Researcher: How does a small protein grip a site built largely from beta strands? It has to satisfy backbone hydrogen bonds along their edges while fitting side chains to a mix of greasy and charged neighbours. The target is dynein light chain from Hexamitinae, and the binder has 65 residues.

Target: MNDSDQASQLHNPDPVVLFDARRVKAILHDALDRKFVQSQWTYDGNTAITKTKEVAKYVLNQLSDKDRRSEKQDPTYAQLGRYKCICQVYCQQLAGQGTRIATRELWNPSTDNLISETIQGKDFVAVGLFWYIYIE

Starting binder: MKRTIIQIITFRPPGEPPKVLELEIDLDKASTSEELSEELQRLLEEVNRELDEDGFFFEQFAAVR

The two are predicted to dock like this:
Amino acid sequence: MNDSDQASQLHNPDPVVLFDARRVKAILHDALDRKFVQSQWTYDGNTAITKTKEVAKYVLNQLSDKDRRSEKQDPTYAQLGRYKCICQVYCQQLAGQGTRIATRELWNPSTDNLISETIQGKDFVAVGLFWYIYIE
Amino acid sequence: MKRTIIQIITFRPPGEPPKVLELEIDLDKASTSEELSEELQRLLEEVNRELDEDGFFFEQFAAVR
Repeated sequence: MNDSDQASQLHNPDPVVLFDARRVKAILHDALDRKFVQSQWTYDGNTAITKTKEVAKYVLNQLSDKDRRSEKQDPTYAQLGRYKCICQVYCQQLAGQGTRIATRELWNPSTDNLISETIQGKDFVAVGLFWYIYIE
Repeated sequence: MKRTIIQIITFRPPGEPPKVLELEIDLDKASTSEELSEELQRLLEEVNRELDEDGFFFEQFAAVR
């Protein structure tokens, strides 16, 4: 077992510990699934705005300083306040059009990262993007 | 150099040439979460206005903290 692989996936005491990829992906997936798929929603532009907003705010609350205050006694989590977090959620109707979003980052890959999840419903695709950015 | 997120949205309505929208977020210009949130909101509202003129088949929102 490689120590670097285990540390980067499970118990890294740097930004990977604060924003564990498996936990972030699970939160993104659960939020998208609950709001878009379990509700049996079919695409409607007006309600899509509301759903994307609700998912983005929920995910951010789960992963940013509000839900992690109990961790401030841990020296690892003392750095949480040094991160800006962005959760972007979008939803596209599947009706024959092509839409592609490509993202590129000029940043520090040792401190900054993007984690994403995609879910597909009956006539739409929804994507959640979560960035964490170290702010000096 | 400044840290940046660049999003490129390529939108191809059926039977029409593609539209390309570019969003650039300067991560080092905003010193607080509130400033970053305001900048991002402005940029996404611009993108949403462009997409709204072509229909409501794409919606998005971003939250910042």

Modeller: All structures and outcomes here are computed, so they are plausible predictions that remain unverified. The binder's first strand pairs with the target's Gly98 to Leu106, and its third with the target's Cys85 to Gln93, beside a target helix. Each variant is compared with the template, the best design so far.

Researcher: Which way do I8T and L27K shift affinity?

Modeller: Downward, in the prediction. Binder position 8 keeps its backbone bond to the target's Ala102. Lys27, like the leucine, touches the target's Ile133, and it adds a hydrogen bond to Tyr134's backbone. These contacts don't explain the drop, though both swaps give up hydrophobic side chains.

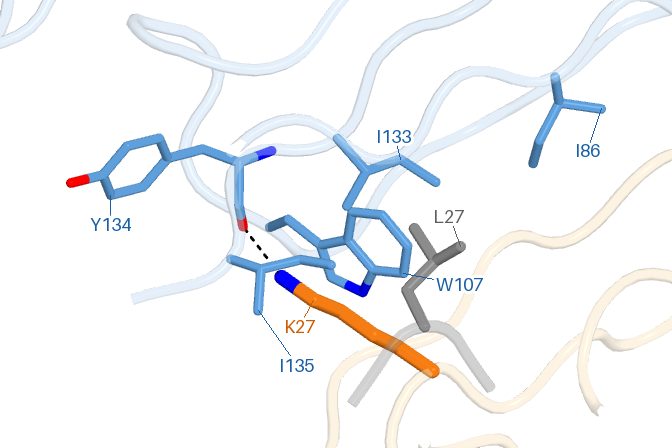
L27K near the target's Ile133 and Tyr134, with the old side chain gray, the new one orange and target residues blue. The close-ups each come from a single predicted structure, whose polar contacts are dashed; only those that persist from model to model count as bonds in the text.

Researcher: Which binds more tightly, the T32E, R65K variant or the template?

Modeller: Neither; they are predicted to be equivalent, although the binder sits differently. Its Glu32 engages the target's Lys84, which threonine only grazed, and bonds to Cys85's backbone. Lys65 loses the arginine's hold on the target's Leu60, Ser64 and Cys85. Gain and loss may cancel.

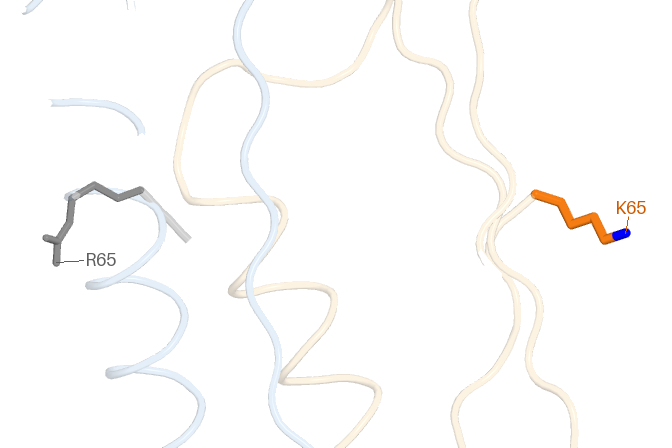
R65K, with the old binder laid onto the new pose and no target residue close enough to draw.

Researcher: Do T4I, L40M and F61Y compromise binding?

Modeller: No, they are a predicted improvement and enter the template. Ile4 trades threonine's backbone bond to the target's Leu106 for hydrophobic contact with Trp131. Met40 settles against the target's Ile86, which leucine only brushed, and Tyr61 keeps phenylalanine's contacts. The binder's Lys2 replaces its Arg3 at the target's Trp107, Asp112 and Tyr134, suggesting that the strand slips by one residue. No swap can be credited alone.

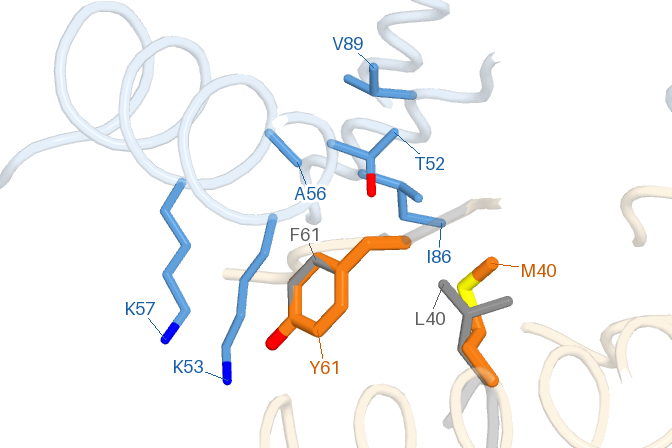
F61Y and L40M with the target's Thr52, Lys53, Lys57 and Ile86.

Researcher: What do Y61F and A62G do to affinity?

Modeller: It likely drops sharply. The binder's ring shifts from the target's Thr52 toward Ala56, and Gly62 only skims the target's Gln88, where alanine rested. The binder's Phe57 also loses its backbone bond to the target's Gln93. Glycine may loosen the strand, but the lost hydroxyl could matter too.

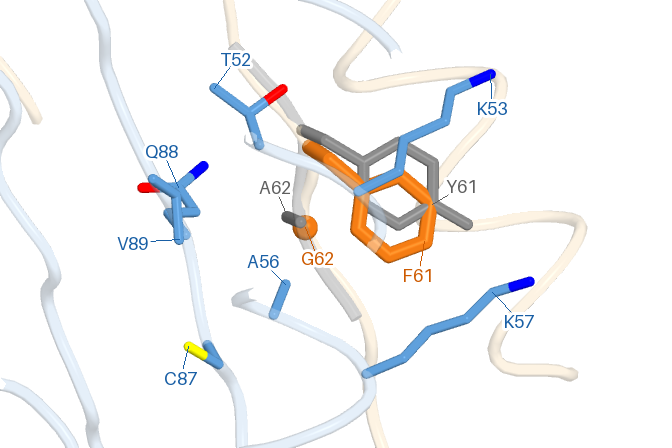
Y61F and A62G with the target's Thr52, Ala56 and Gln88.

Researcher: How does the I4V, F56L variant compare with the template?

Modeller: The template is predicted to bind far more tightly. Val4 still meets the target's Trp131 and Leu56 its Gln97, but both are smaller and may cover less surface. The binder's Ile8 also leaves the target's Ile101, and its Phe58 loses a backbone hydrogen bond to the target's Tyr43.

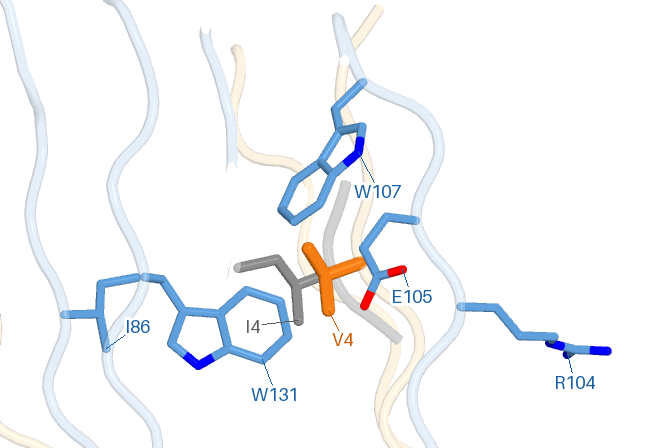
I4V near the target's Ile86, Trp107 and Trp131.

Researcher: Is binding compromised by K2R, F56Q and E59L?

Modeller: Yes, by the prediction. Arg2 preserves the salt bridge to the target's Asp112, and Gln56 replaces ring contact with hydrogen bonds to the target's Gln92, Gln97 and Thr99. Leu59 keeps the target's Ala48 but loses Ile49, and the binder's Phe58 again loses its bond to the target's Tyr43. The new polar bonds apparently don't repay the losses.

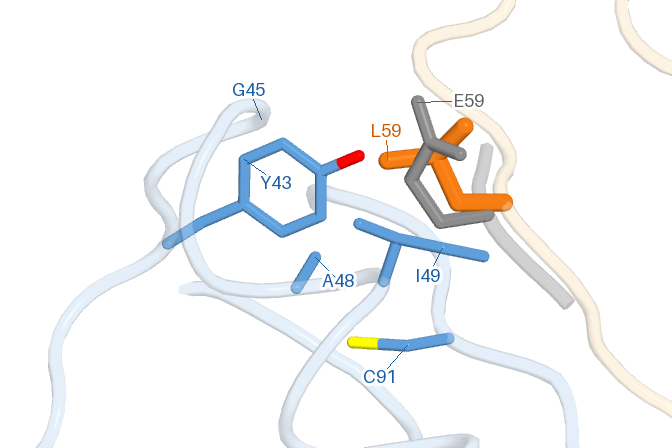
E59L with the target's Tyr43, Ala48 and Ile49.

Researcher: Where does affinity go with F57M and A62S?

Modeller: It likely stays level. Met57 lies against the target's Tyr43 and Gln93 as phenylalanine does, adding a backbone hydrogen bond to Tyr43. Ser62 keeps alanine's contact with the target's Gln88. Position 57 seems not to need a ring.

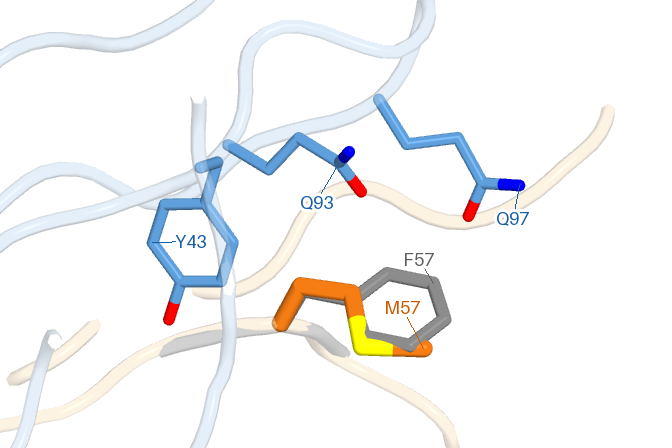
F57M with the target's Tyr43, Gln93 and Gln97.

Researcher: Between the template and R3Q, F56L, Y61D, which binds more tightly?

Modeller: The template is expected to. Gln3 holds the target's Leu106 as arginine does, but Leu56 leaves the target's Gln97. Asp61 gives up the target's Thr52, Lys53 and Lys57, along with the backbone bond to Val89. A short carboxylate probably cannot replace a broad ring, even beside lysines.

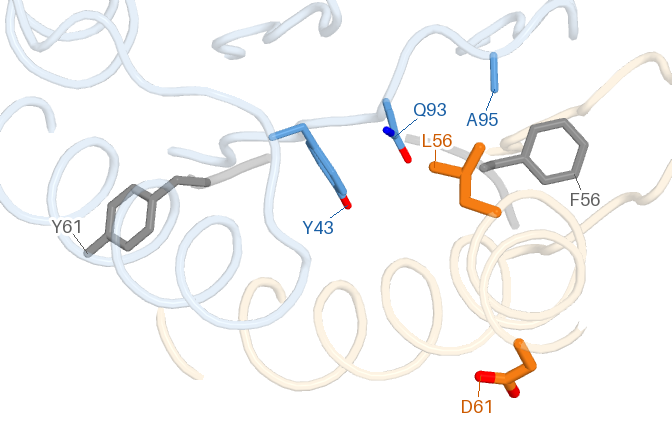
Y61D and F56L, with the old binder laid onto the new pose and the target's Tyr43, Gln93 and Ala95 drawn.

Researcher: Do Q7E, S31A and T32K hurt binding?

Modeller: Yes, they are predicted to. Glu7 keeps its backbone bond to the target's Ala102 and gains a salt bridge with Arg104. Ala31 still grazes the target's Lys84, while Lys32 loses that faint contact, perhaps through charge repulsion. The binder's Phe58 also loses its bond to the target's Tyr43. The salt bridge's own effect cannot be separated out.

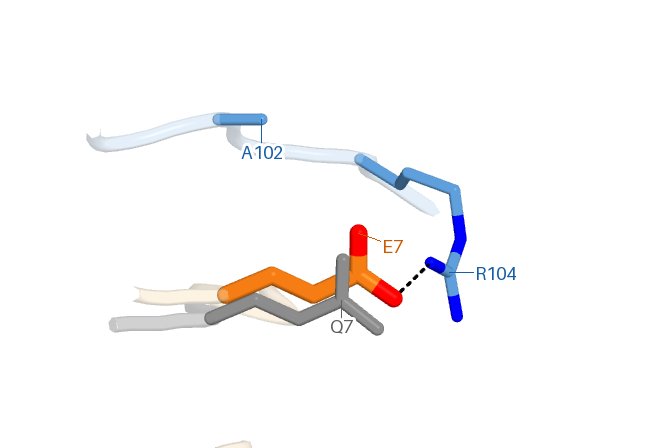
Q7E with the target's Ala102 and Arg104.

Researcher: Which direction does affinity take with F57Q and R65A?

Modeller: Upward, in the model, so both join the template. Gln57 retains the ring's contacts with the target's Tyr43 and Gln93 and adds a backbone hydrogen bond to Tyr43. Ala65 loses the target's Ser64 but keeps Leu60 and the backbone bond to Cys85. Both positions may serve mainly through their backbones.

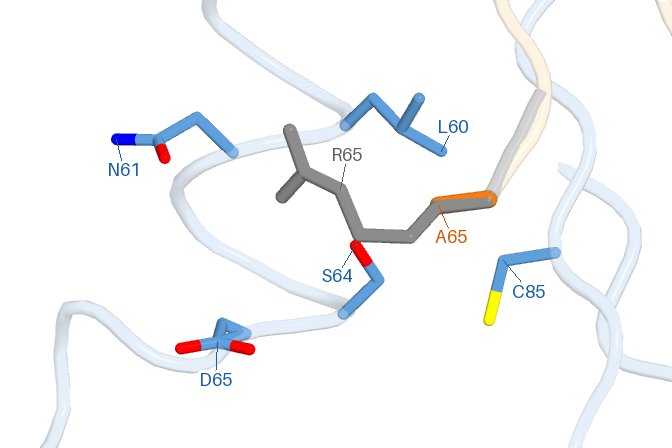
R65A with the target's Leu60, Ser64 and Cys85.

Researcher: How does Q7L with F11Y fare against the template?

Modeller: The template is far ahead in predicted affinity. Leu7 reaches the target's Thr103 and Trp131 but forfeits the backbone bond to Ala102. Tyr11 moves from the target's Gly98 and Arg100 to Thr99, losing its backbone bond too. The binder's Arg3 displaces its Lys2 at the target's Trp107, so the strand may have slid back out of register.

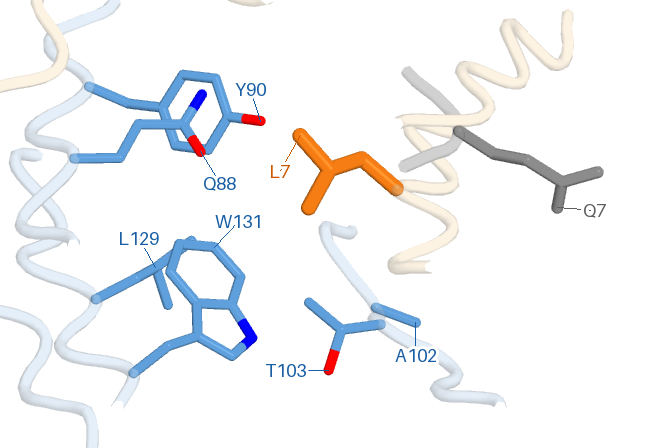
Q7L with the target's Ala102, Thr103 and Trp131.

Researcher: Do P17L and N48S weaken binding?

Modeller: No, the variant is predicted to match the template. Neither the binder's loop position 17 nor its helix position 48 holds the target before or after, which probably explains the tolerance.

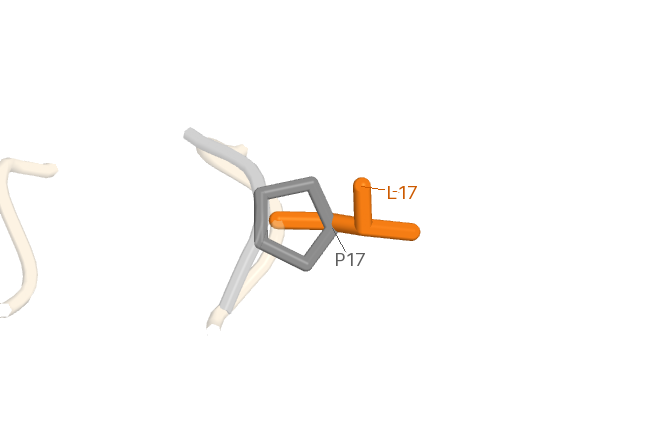
P17L, with no target residue close enough to draw.

Researcher: How does affinity respond to K2F and A63V?

Modeller: It likely falls steeply. Phe2 lies against the target's Trp107 and Ile133, but cannot make lysine's salt bridge to Asp112 or its hydrogen bond to Tyr134's backbone. Val63 keeps the target's Ala56 and Leu60 but loses Lys57. The lost charge, the extra bulk beside the helix, or both could be responsible.

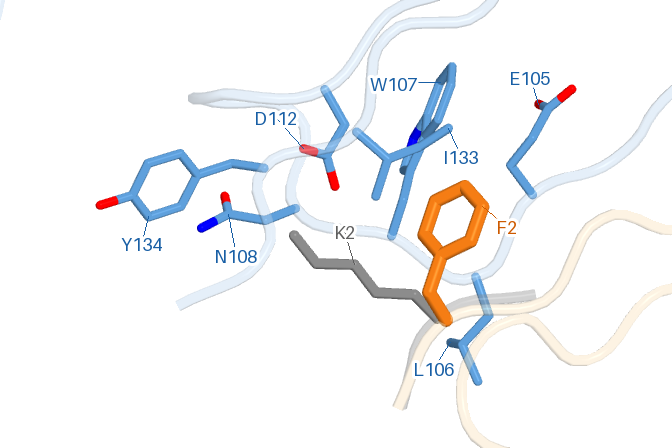
K2F with the target's Trp107, Asp112, Ile133 and Tyr134.

Researcher: Which is tighter, the template or I9Y with L21I?

Modeller: Neither; their predicted binding is about equal. Tyr9 keeps isoleucine's backbone bond to the target's Arg100, an interaction that needs no particular side chain. Binder position 21 stays clear of the target.

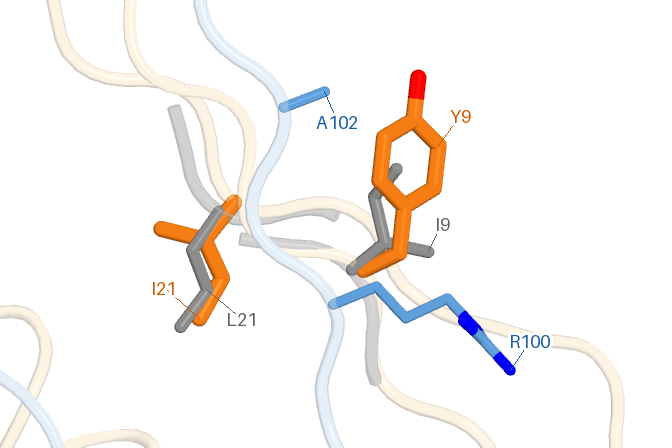
I9Y and L21I, with the target's Arg100 and Ala102.

Researcher: Does the F58K, Y61E variant compromise binding?

Modeller: Yes, severely in the prediction, and the binder shifts. Lys58 abandons the target's Tyr43, Tyr90, Gln92, Thr99 and Ile101, while Glu61 lets go of the target's helix and Val89. Charges may suit these sites poorly, which fits the earlier Asp61 variant.

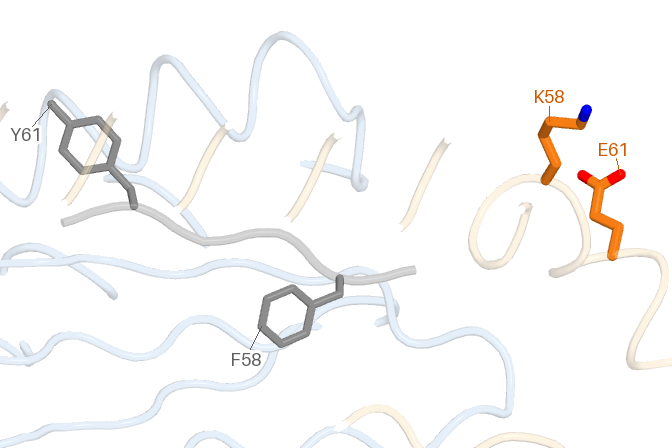
Y61E and F58K, with the old binder laid onto the new pose and no target residue close enough to draw.

Researcher: Which way does affinity move with Q7E and F58S?

Modeller: It likely rises, and the template takes both. Glu7 again bridges to the target's Arg104. Ser58 keeps the target's Tyr43, Tyr90 and Gln92 but releases Thr99 and Ile101. The binder's Ile8 now reaches the target's Tyr90, and its Ile9 bonds to the target's Thr99, perhaps using room the ring vacates. Glu7 also appears in a weaker variant, so its bridge guarantees no gain.

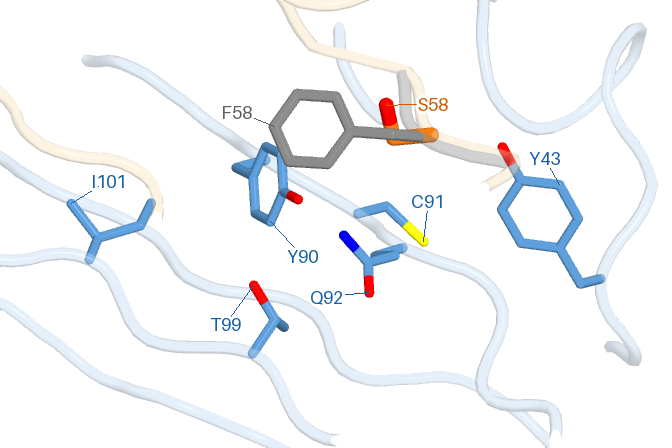
F58S with the target's Tyr43, Tyr90, Gln92, Thr99 and Ile101.

Researcher: And I9Y with S58F against the template?

Modeller: The template is predicted to bind more tightly. Phe58 regains the target's Thr99 and Ile101, but Tyr9 lacks the backbone bond to Thr99, and the binder's Ile8 leaves the target's Tyr90. Since I9Y is tolerated in an earlier variant, the returning ring is the likelier cause, though it is not isolated.

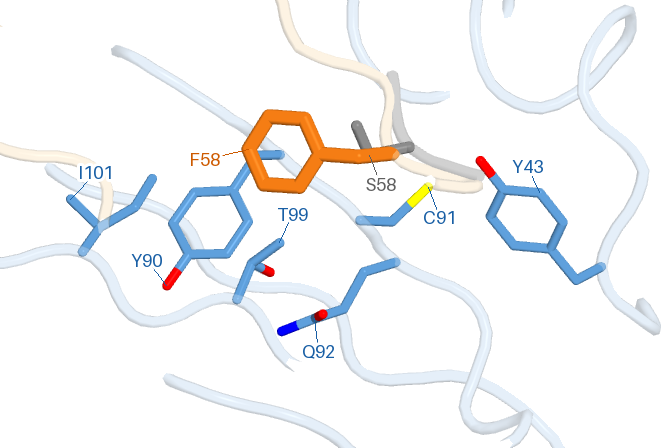
S58F with the target's Tyr90, Gln92, Thr99 and Ile101.

Researcher: Which design comes out best overall?

Modeller: The one carrying T4I, Q7E, L40M, F57Q, F58S, F61Y and R65A. Its predicted binding is far better than the start's, and its interface is modelled with confidence.

Final binder: MKRIIIEIITFRPPGEPPKVLELEIDLDKASTSEELSEEMQRLLEEVNRELDEDGFQSEQYAAVA

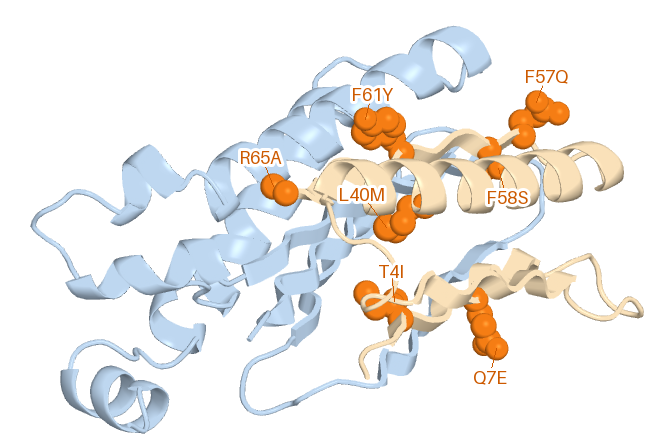
The final complex, target pale blue and binder pale orange, with side chains that differ from the start as orange spheres.

Researcher: What does this target want from a binder?

Modeller: The predictions favor two well-registered strands, paired through binder positions 3 to 11 and 57 to 65. Around the first, they favor a positive residue at 2 for the target's Asp112, isoleucine at 4 against its Trp131, and phenylalanine at 11 by its Arg100, with glutamate at 7 a plausible partner for that strand's neighbour, the target's Arg104. Around the other, they favor phenylalanine at 56, glutamine at 57, a small serine at 58, tyrosine at 61 against the target's helix, and small side chains at 62, 63 and 65. The binder's Leu36 and Met40 cover the target's Ile86.

Swaps to avoid, with the caution that each comes paired with others, are acids at 61, lysine at 58, glycine at 62, valine at 4 or 63, and hydrophobic replacements at 2 or 7. An added side-chain contact seems a poor trade if it costs backbone pairing.